# Variants of a minibinder against an SH3 domain-containing protein

The starting design is a 64-residue minibinder modelled against an SH3 domain-containing protein from Enterobacterales, of which the sequence below may be a single domain.

Starting design: MELLREVERYGYFFKVYYYAPSDTFVVFYQDKEKGGPWKFFIAPARLFDRLDDLIYDTYLFIER

Target: MNSLAKVIKEHRSSYPNPITLRENEIVMISHCDLEWRGWIWIRQSSGNAGWAPQQIFTLSAPDRGICTENYTAYELSVAPGEVLTLEKKLNGWFWACNKSGESGWVPEENLMNISK

Folding the sequences together gives this model.
């Protein structure tokens, strides 16, 4: 059963072209985020780049990862008072779904869990 | 990659490597009691003067 949360602080998506990864896709790893632990900067063979959680990779080399699951960096824009269904959490962010059926990443600090 | 340290601490085995091209530490870890596949944690080397601090930060990352 997924948890429910109320948005307590506005979040607006900051990326117009979020990356999308497929299971078994090979990516190059260039660096890690200084502020958000566990987020690594990856580059796809197409040249697209973006932040992804290190938990969804296995390392084949220090600078090369293999995706273990499908992933998108899409962020959900939300306003205070909205209620979201929380589906999973990685590295301080929730993958959440709004009442319109739209899903995306939202920082945990913007949310208050209202489940029992 | 250059292996810098292996240690058993906090209920985990840790293997700490340095990767010079990106100036990062790469830490592999495995739950001692549960076993299972080794997982990894990557951190900028500039943030850590001491490997003990890196190992602790890795442990905190795991437990979050």
């Amino acid at each position: 059963m997924n948890s429910l949360a109320k948005v307590i602080k506005e979040h607006r998506s900051s990326y117009p072209n979020p990356i999308t990864l497929r299971e078994n896709e090979i990516v190059m790893i260039s660096h890690c985020d200084l502020e958000w632990r566990g987020w690594i900067w990856i580059r796809q063979s197409s040249g697209n780049a973006g932040w992804a959680p290190q938990q969804i990779f296995t390392l084949s080399a220090p600078d090369r990862g293999i995706c273990t699951e499908n992933y998108t960096a899409y962020e959900l824009s939300v306003a205070p008072g909205e209620v979201l269904t929380l589906e999973k959490k990685l590295n301080g962010w929730f993958w959440a779904c709004n009442k319109s059926g739209e899903s995306g990443w939202v920082p945990e600090e913007n949310l208050m869990n209202i489940s029992k | 990659m250059e292996l810098l340290r292996e240690v058993e601490r906090y209920g985990y085995f840790f293997k700490v490597y340095y990767y010079a091209p990106s100036d990062t530490f790469v830490v592999f870890y495995q739950d001692k009691e549960k076993g299972g596949p080794w997982k990894f944690f990557i951190a900028p080397a500039r943030l850590f003067d001491r490997l003990d601090d890196l190992i602790y930060d890795t442990y905190l990352f795991i437990e979050r």

The binder meets the target mainly through its strands and a helix. On strand 4, F40 lies against target Q54, F57 and L59 and forms a backbone hydrogen bond to target Q54, while I42, P44 and the loop residue L47 cover target C32 and L34. F28 rests on target L59, M1 on target P62, and Y19 on target P62 and D63. From the helix, D57 forms a salt bridge with target R37, and F61 meets target G38, Q55 and N91.

All structures and binding effects here, however plausible, are computed rather than measured. Each step is compared with the template, the best design up to that point. Residues belong to the binder unless marked as the target's.

Step 1. V26I and F28Y, both on strand 3, are together predicted to boost binding, and both enter the template. V26 only grazed target L59, whereas the longer isoleucine reaches target P62. Y28 keeps the phenylalanine's contact with target L59. The added nonpolar contact may explain the gain, but neither mutation is tested alone.

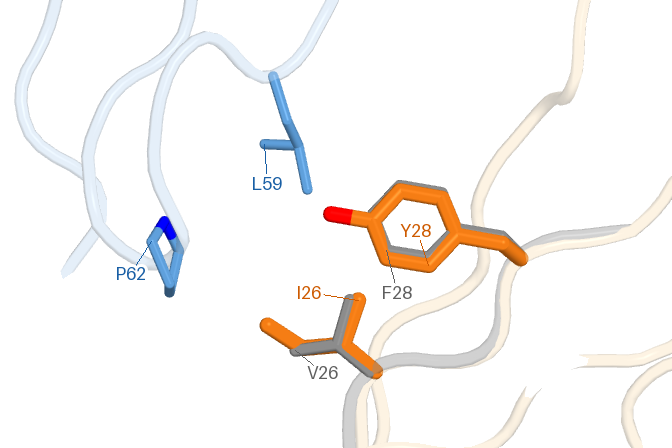
V26I and F28Y beside target L59 and P62, with old side chains in gray, new ones in orange and target residues in blue. In every panel, a dashed line is a polar contact in that particular model; a bond that most other predictions lack is treated as absent in the text.

Step 2. Y19L, on strand 2, is predicted to bind worse and is dropped. The tyrosine lies against target P62, and with leucine the binder cannot be placed reliably. Aromatic rings stack well on proline, which a branched side chain may fail to imitate.

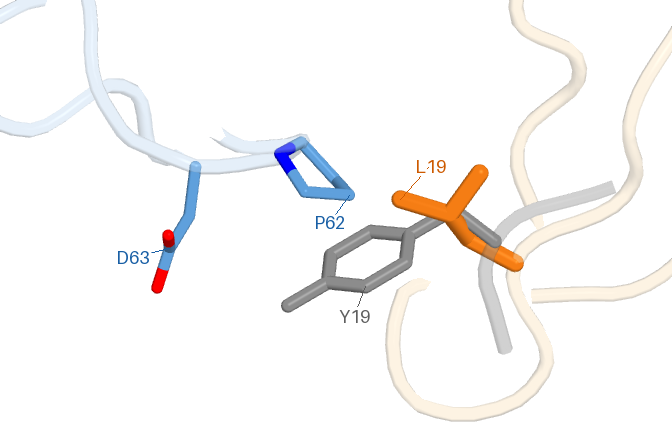
Y19L with target P62 and D63.

Step 3. F40I, on strand 4, scores below the template and is set aside. Phenylalanine spans target Q54, F57 and L59, while the variant has no dependable pose. Isoleucine probably covers this largely nonpolar patch less fully.

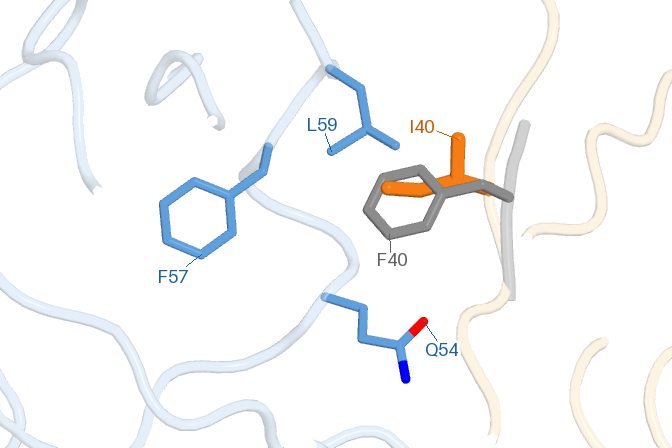
F40I with target Q54, F57 and L59.

Step 4. F40L is strongly disfavored by the calculation, so F40 stays. The binder's placement is again uncertain. Since both aliphatic replacements lose, the patch around target F57 appears to need the breadth of a ring as well as hydrophobicity.

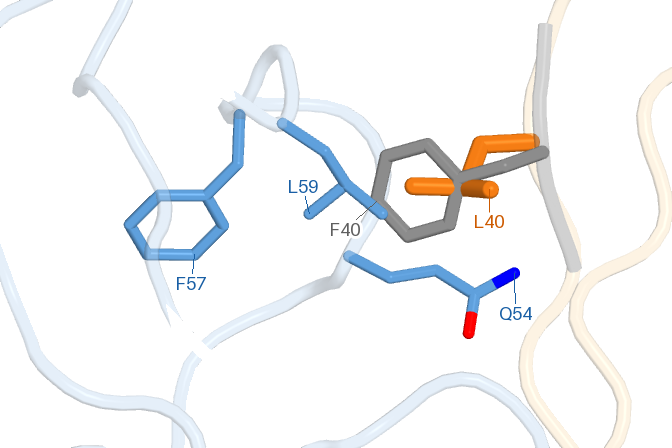
F40L with target Q54, F57 and L59.

Step 5. With Y19M, predicted binding is weaker, and Y19 is retained. No trustworthy pose emerges to show the new contacts. Methionine is more flexible than leucine, but it too lacks the flat face that seems to suit target P62.

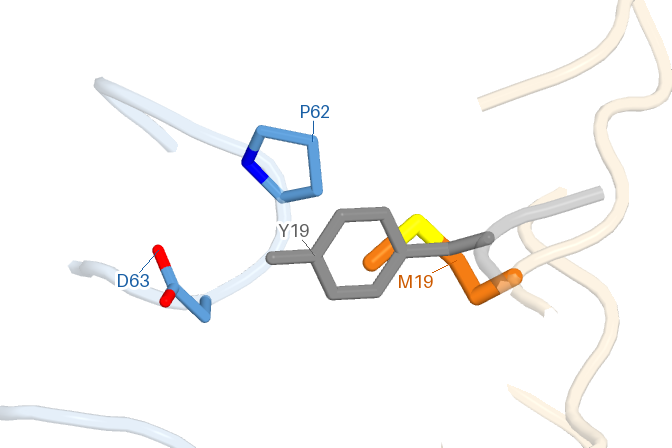
Y19M near target P62 and D63.

Step 6. F61Y, in the helix, scores about level with the template and is not adopted. Either ring sits against target G38 and Q55, and the added hydroxyl finds no evident role.

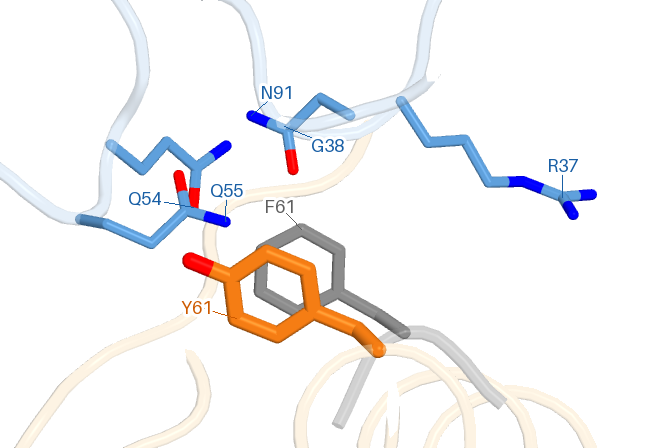
F61Y among target R37, G38, Q54, Q55 and N91.

Step 7. S22L, in a loop, and Y28L together leave predicted binding about the same, and neither is kept. L22 turns a marginal contact with target S30 into a steady one, and Y19 gains a hydrogen bond to target D63, but L28 loses the ring's hold on target L59. These changes may cancel, or each may matter little.

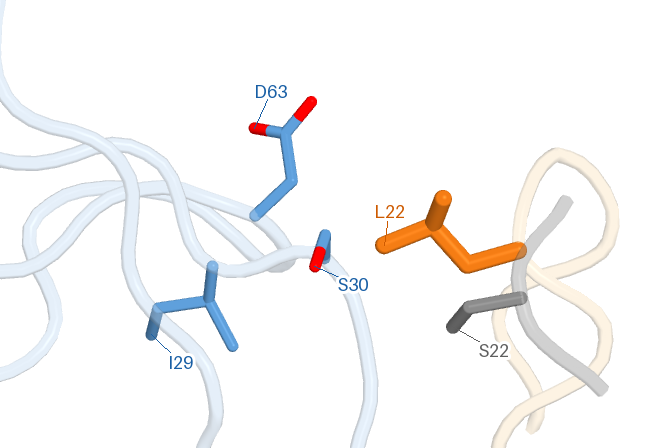
S22L with target I29, S30 and D63.

Step 8. F25Y, on strand 3, makes no appreciable difference to the prediction and is left out. Neither side chain has a lasting contact with the target.

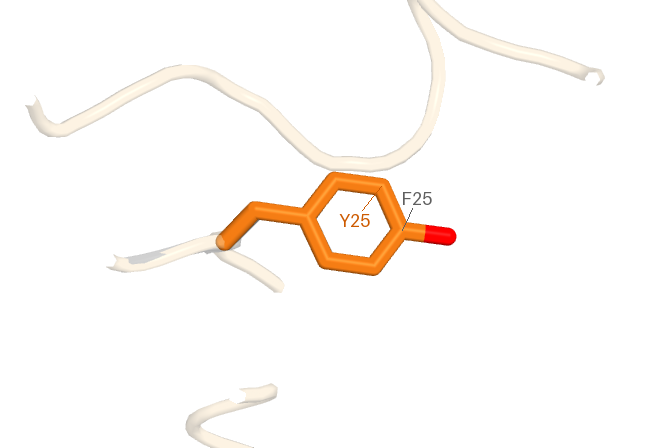
F25Y, with no target residue near enough to draw.

Step 9. L60Y, in the helix, scores on a par with the template, which stands. Neither residue engages the target steadily. The neighboring F61 picks up a contact with target N91, to no apparent benefit.

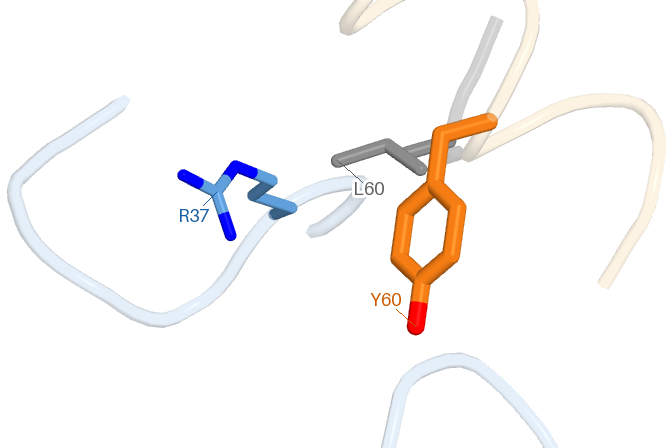
L60Y with target R37.

Step 10. R64L, at the C terminus, is neutral in the calculation and is not carried forward. Arginine brushes target R37 and N91, and leucine brushes only the former. Removing a positive charge near target R37 thus seems to achieve little by itself, even though F41 now settles against that residue.

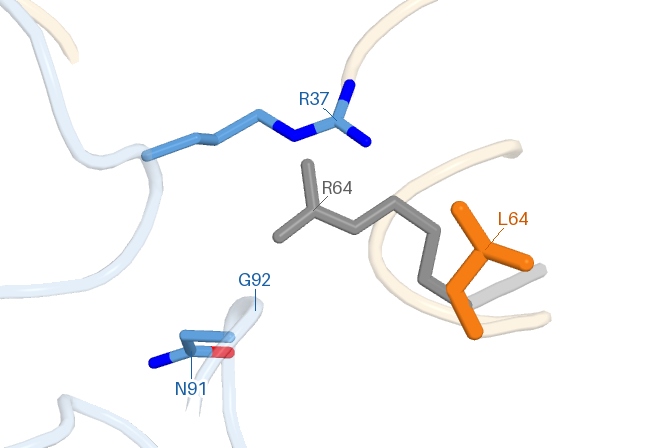
R64L with target R37, N91 and G92.

Step 11. F41Y, on strand 4, is predicted to bind better and joins the template. Phenylalanine skims target G38 and Q54, and tyrosine adds an equally light touch on target R37, against which D57 packs less. A hydroxyl may suit this polar edge, but the contacts do not clearly explain the gain.

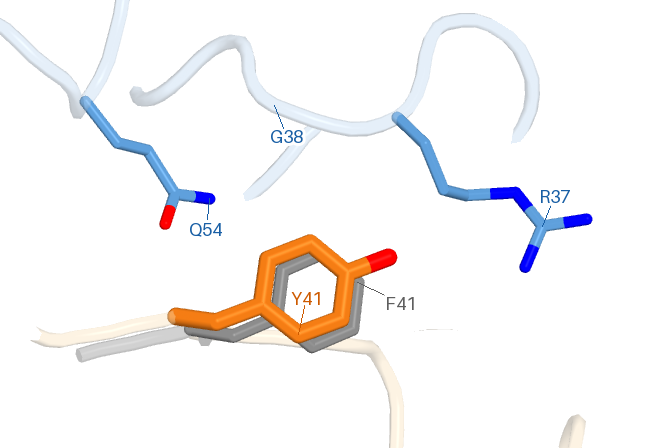
F41Y beside target R37, G38 and Q54.

Step 12. I42H, on strand 4, is predicted to diminish binding and is discarded. Histidine keeps the backbone hydrogen bond to target Q54 and the contact with target C32, but trades target L59 for target I29 and I40. The contacts of binder F40 and F61 also shift. A polar ring is probably a poorer match than isoleucine for these hydrophobic surroundings.

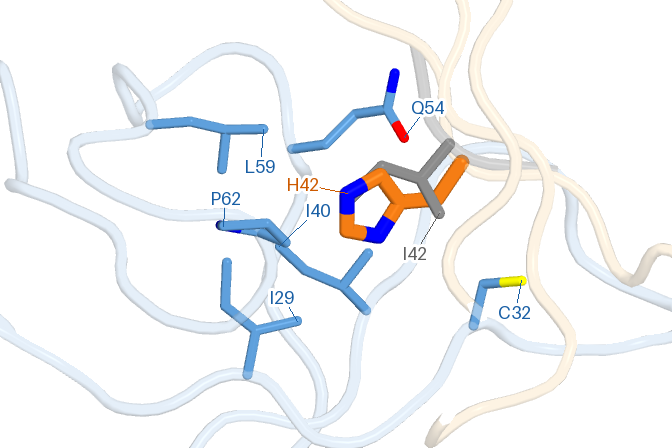
I42H among target I29, C32, I40, Q54, L59 and P62.

Step 13. Y19Q scores below the template and is rejected. Glutamine scarcely reaches target P62, where the tyrosine rested, and I26 loses that residue too. The backbone hydrogen bond to target Q54 passes from I42 to F40, which leaves target T58. The ring at position 19 may therefore help seat the whole sheet.

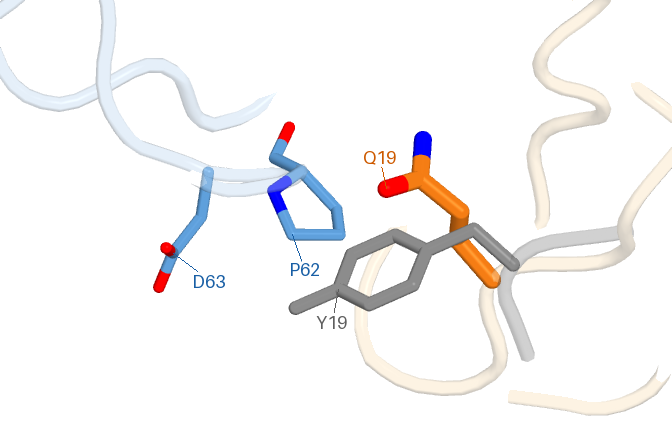
Y19Q beside target P62 and D63.

Step 14. The pair Y19G and P44V is disfavored by the calculation, and the template is unchanged. Glycine gives up target P62, while valine preserves the proline's contacts with target C32 and L34. New contacts of P21 with target S30 and D57 with target R37 do not compensate. The other position 19 variants point to the missing ring, though P44V may also contribute.

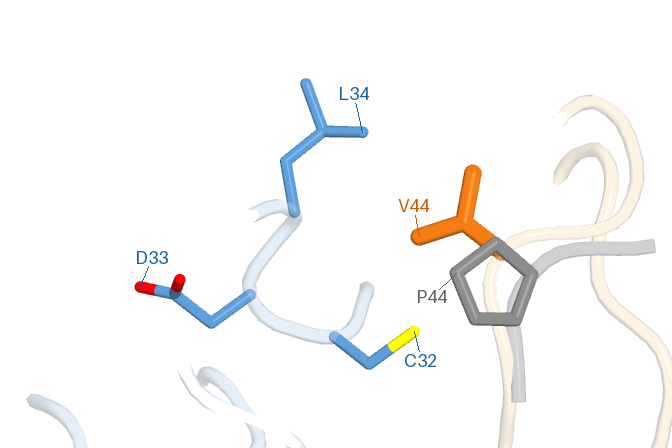
P44V with target C32, D33 and L34.

Step 15. With Q30K, on strand 3, predicted binding is essentially unaltered, and Q30 remains. Neither residue holds a contact with the target, so the new charge presumably has no partner there.

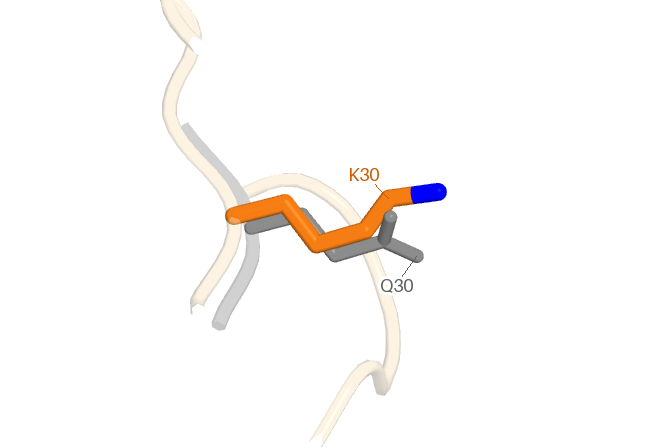
Q30K, with no target residue within drawing distance.

Step 16. A43L on strand 4 and F48Y in the following loop are together predicted to bind worse, and both are dropped. Position 43 still only grazes target C32. Y48 turns a faint contact with target R37 into a hydrogen bond, and F40, Y41 and F61 gain interactions with target Q54. These added contacts do not account for the loss, which cannot be assigned to either mutation.

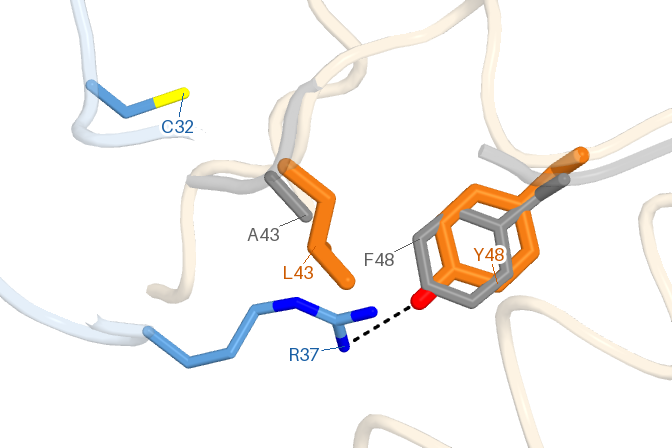
A43L and F48Y with target C32 and R37.

Step 17. L47D, in the same loop, scores about the same as the template and is not taken up. In this template leucine only skims target L34 and R37, and aspartate just reaches target L34. The position appears peripheral enough to tolerate a charge.

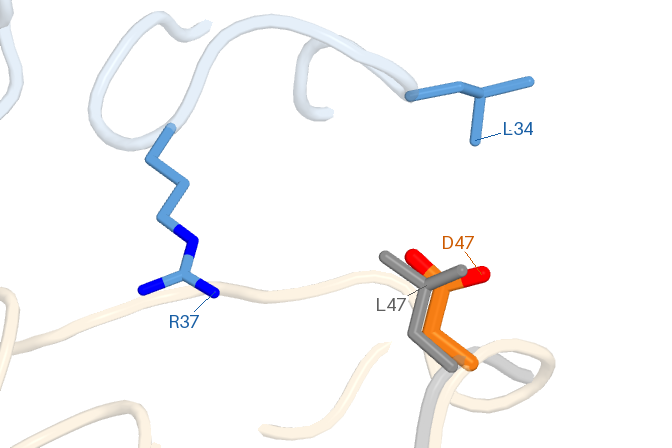
L47D near target L34 and R37.

Step 18. With R64Q, predicted binding is far stronger, and the variant becomes the template. Where arginine merely brushed target R37, glutamine hydrogen-bonds to both the backbone and the side chain of target N91. Y41 and F61 also close onto target R37. Because leucine removed the same charge without benefit, the amide's ability to donate and accept hydrogen bonds is the likelier cause.

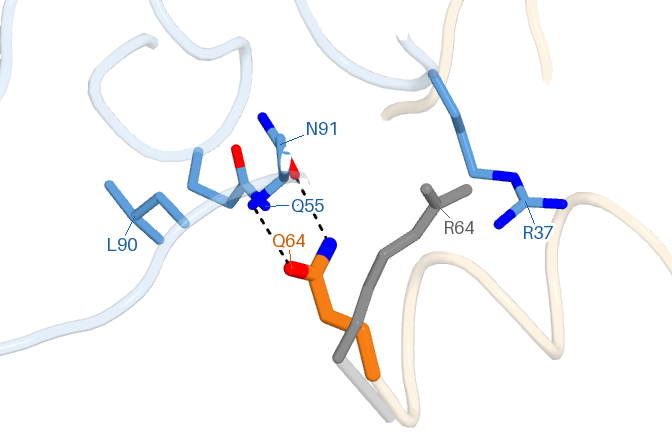
R64Q with target R37, Q55, L90 and N91.

Step 19. Q64S is predicted to diminish binding, so Q64 stays. Serine makes only glancing contact with target N91, and the hydrogen bonds disappear. Although polar, it is probably too short to bridge the gap.

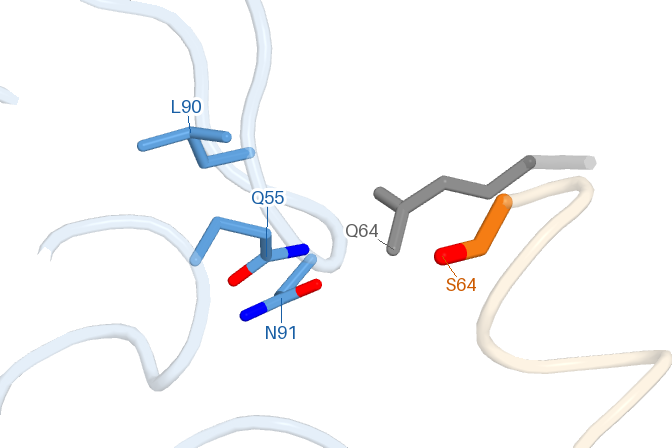
Q64S with target Q55, L90 and N91.

The best design overall is that of step 18, which carries V26I, F28Y, F41Y and R64Q. It is predicted to bind far better than the starting design, and its interface is modelled with confidence.

Final design: MELLREVERYGYFFKVYYYAPSDTFIVYYQDKEKGGPWKFYIAPARLFDRLDDLIYDTYLFIEQ

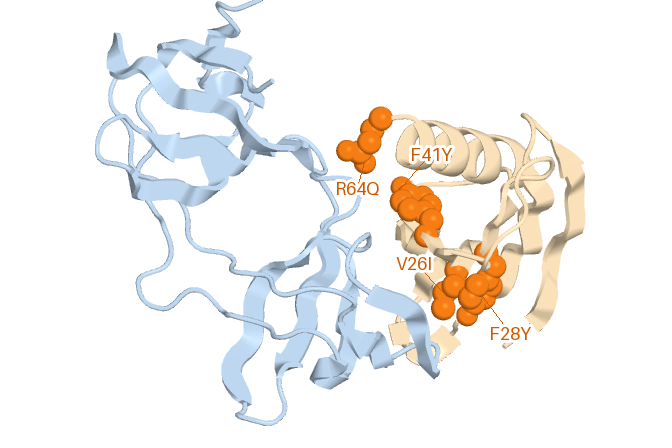
The final complex, with the target in pale blue, the binder in pale orange and side chains that differ from the start as orange spheres.

The predictions favor a hydrophobic center, with phenylalanine at position 40 over target Q54, F57, T58 and L59, and isoleucine at 42 against target C32 and L59, its backbone bonded to target Q54. At target P62 they favor tyrosine at 19, supported by I26 and, on target L59, Y28, although these last two are favored only as a pair. P44 covers target C32 and L34 but is never varied alone.

At the polar edge, the calculation prefers tyrosine at 41 beside target R37 and, most strongly, glutamine at 64, whose amide reaches target N91. Either phenylalanine or tyrosine serves at 61, while the salt bridge from D57 to target R37 is present but untested. The predictions argue against non-aromatic residues at 19 or 40, histidine at 42, a short side chain at 64, and A43L combined with F48Y. The mutations tried at 25, 30, 47 and 60, which have little or no hold on the target, offer no predicted gain.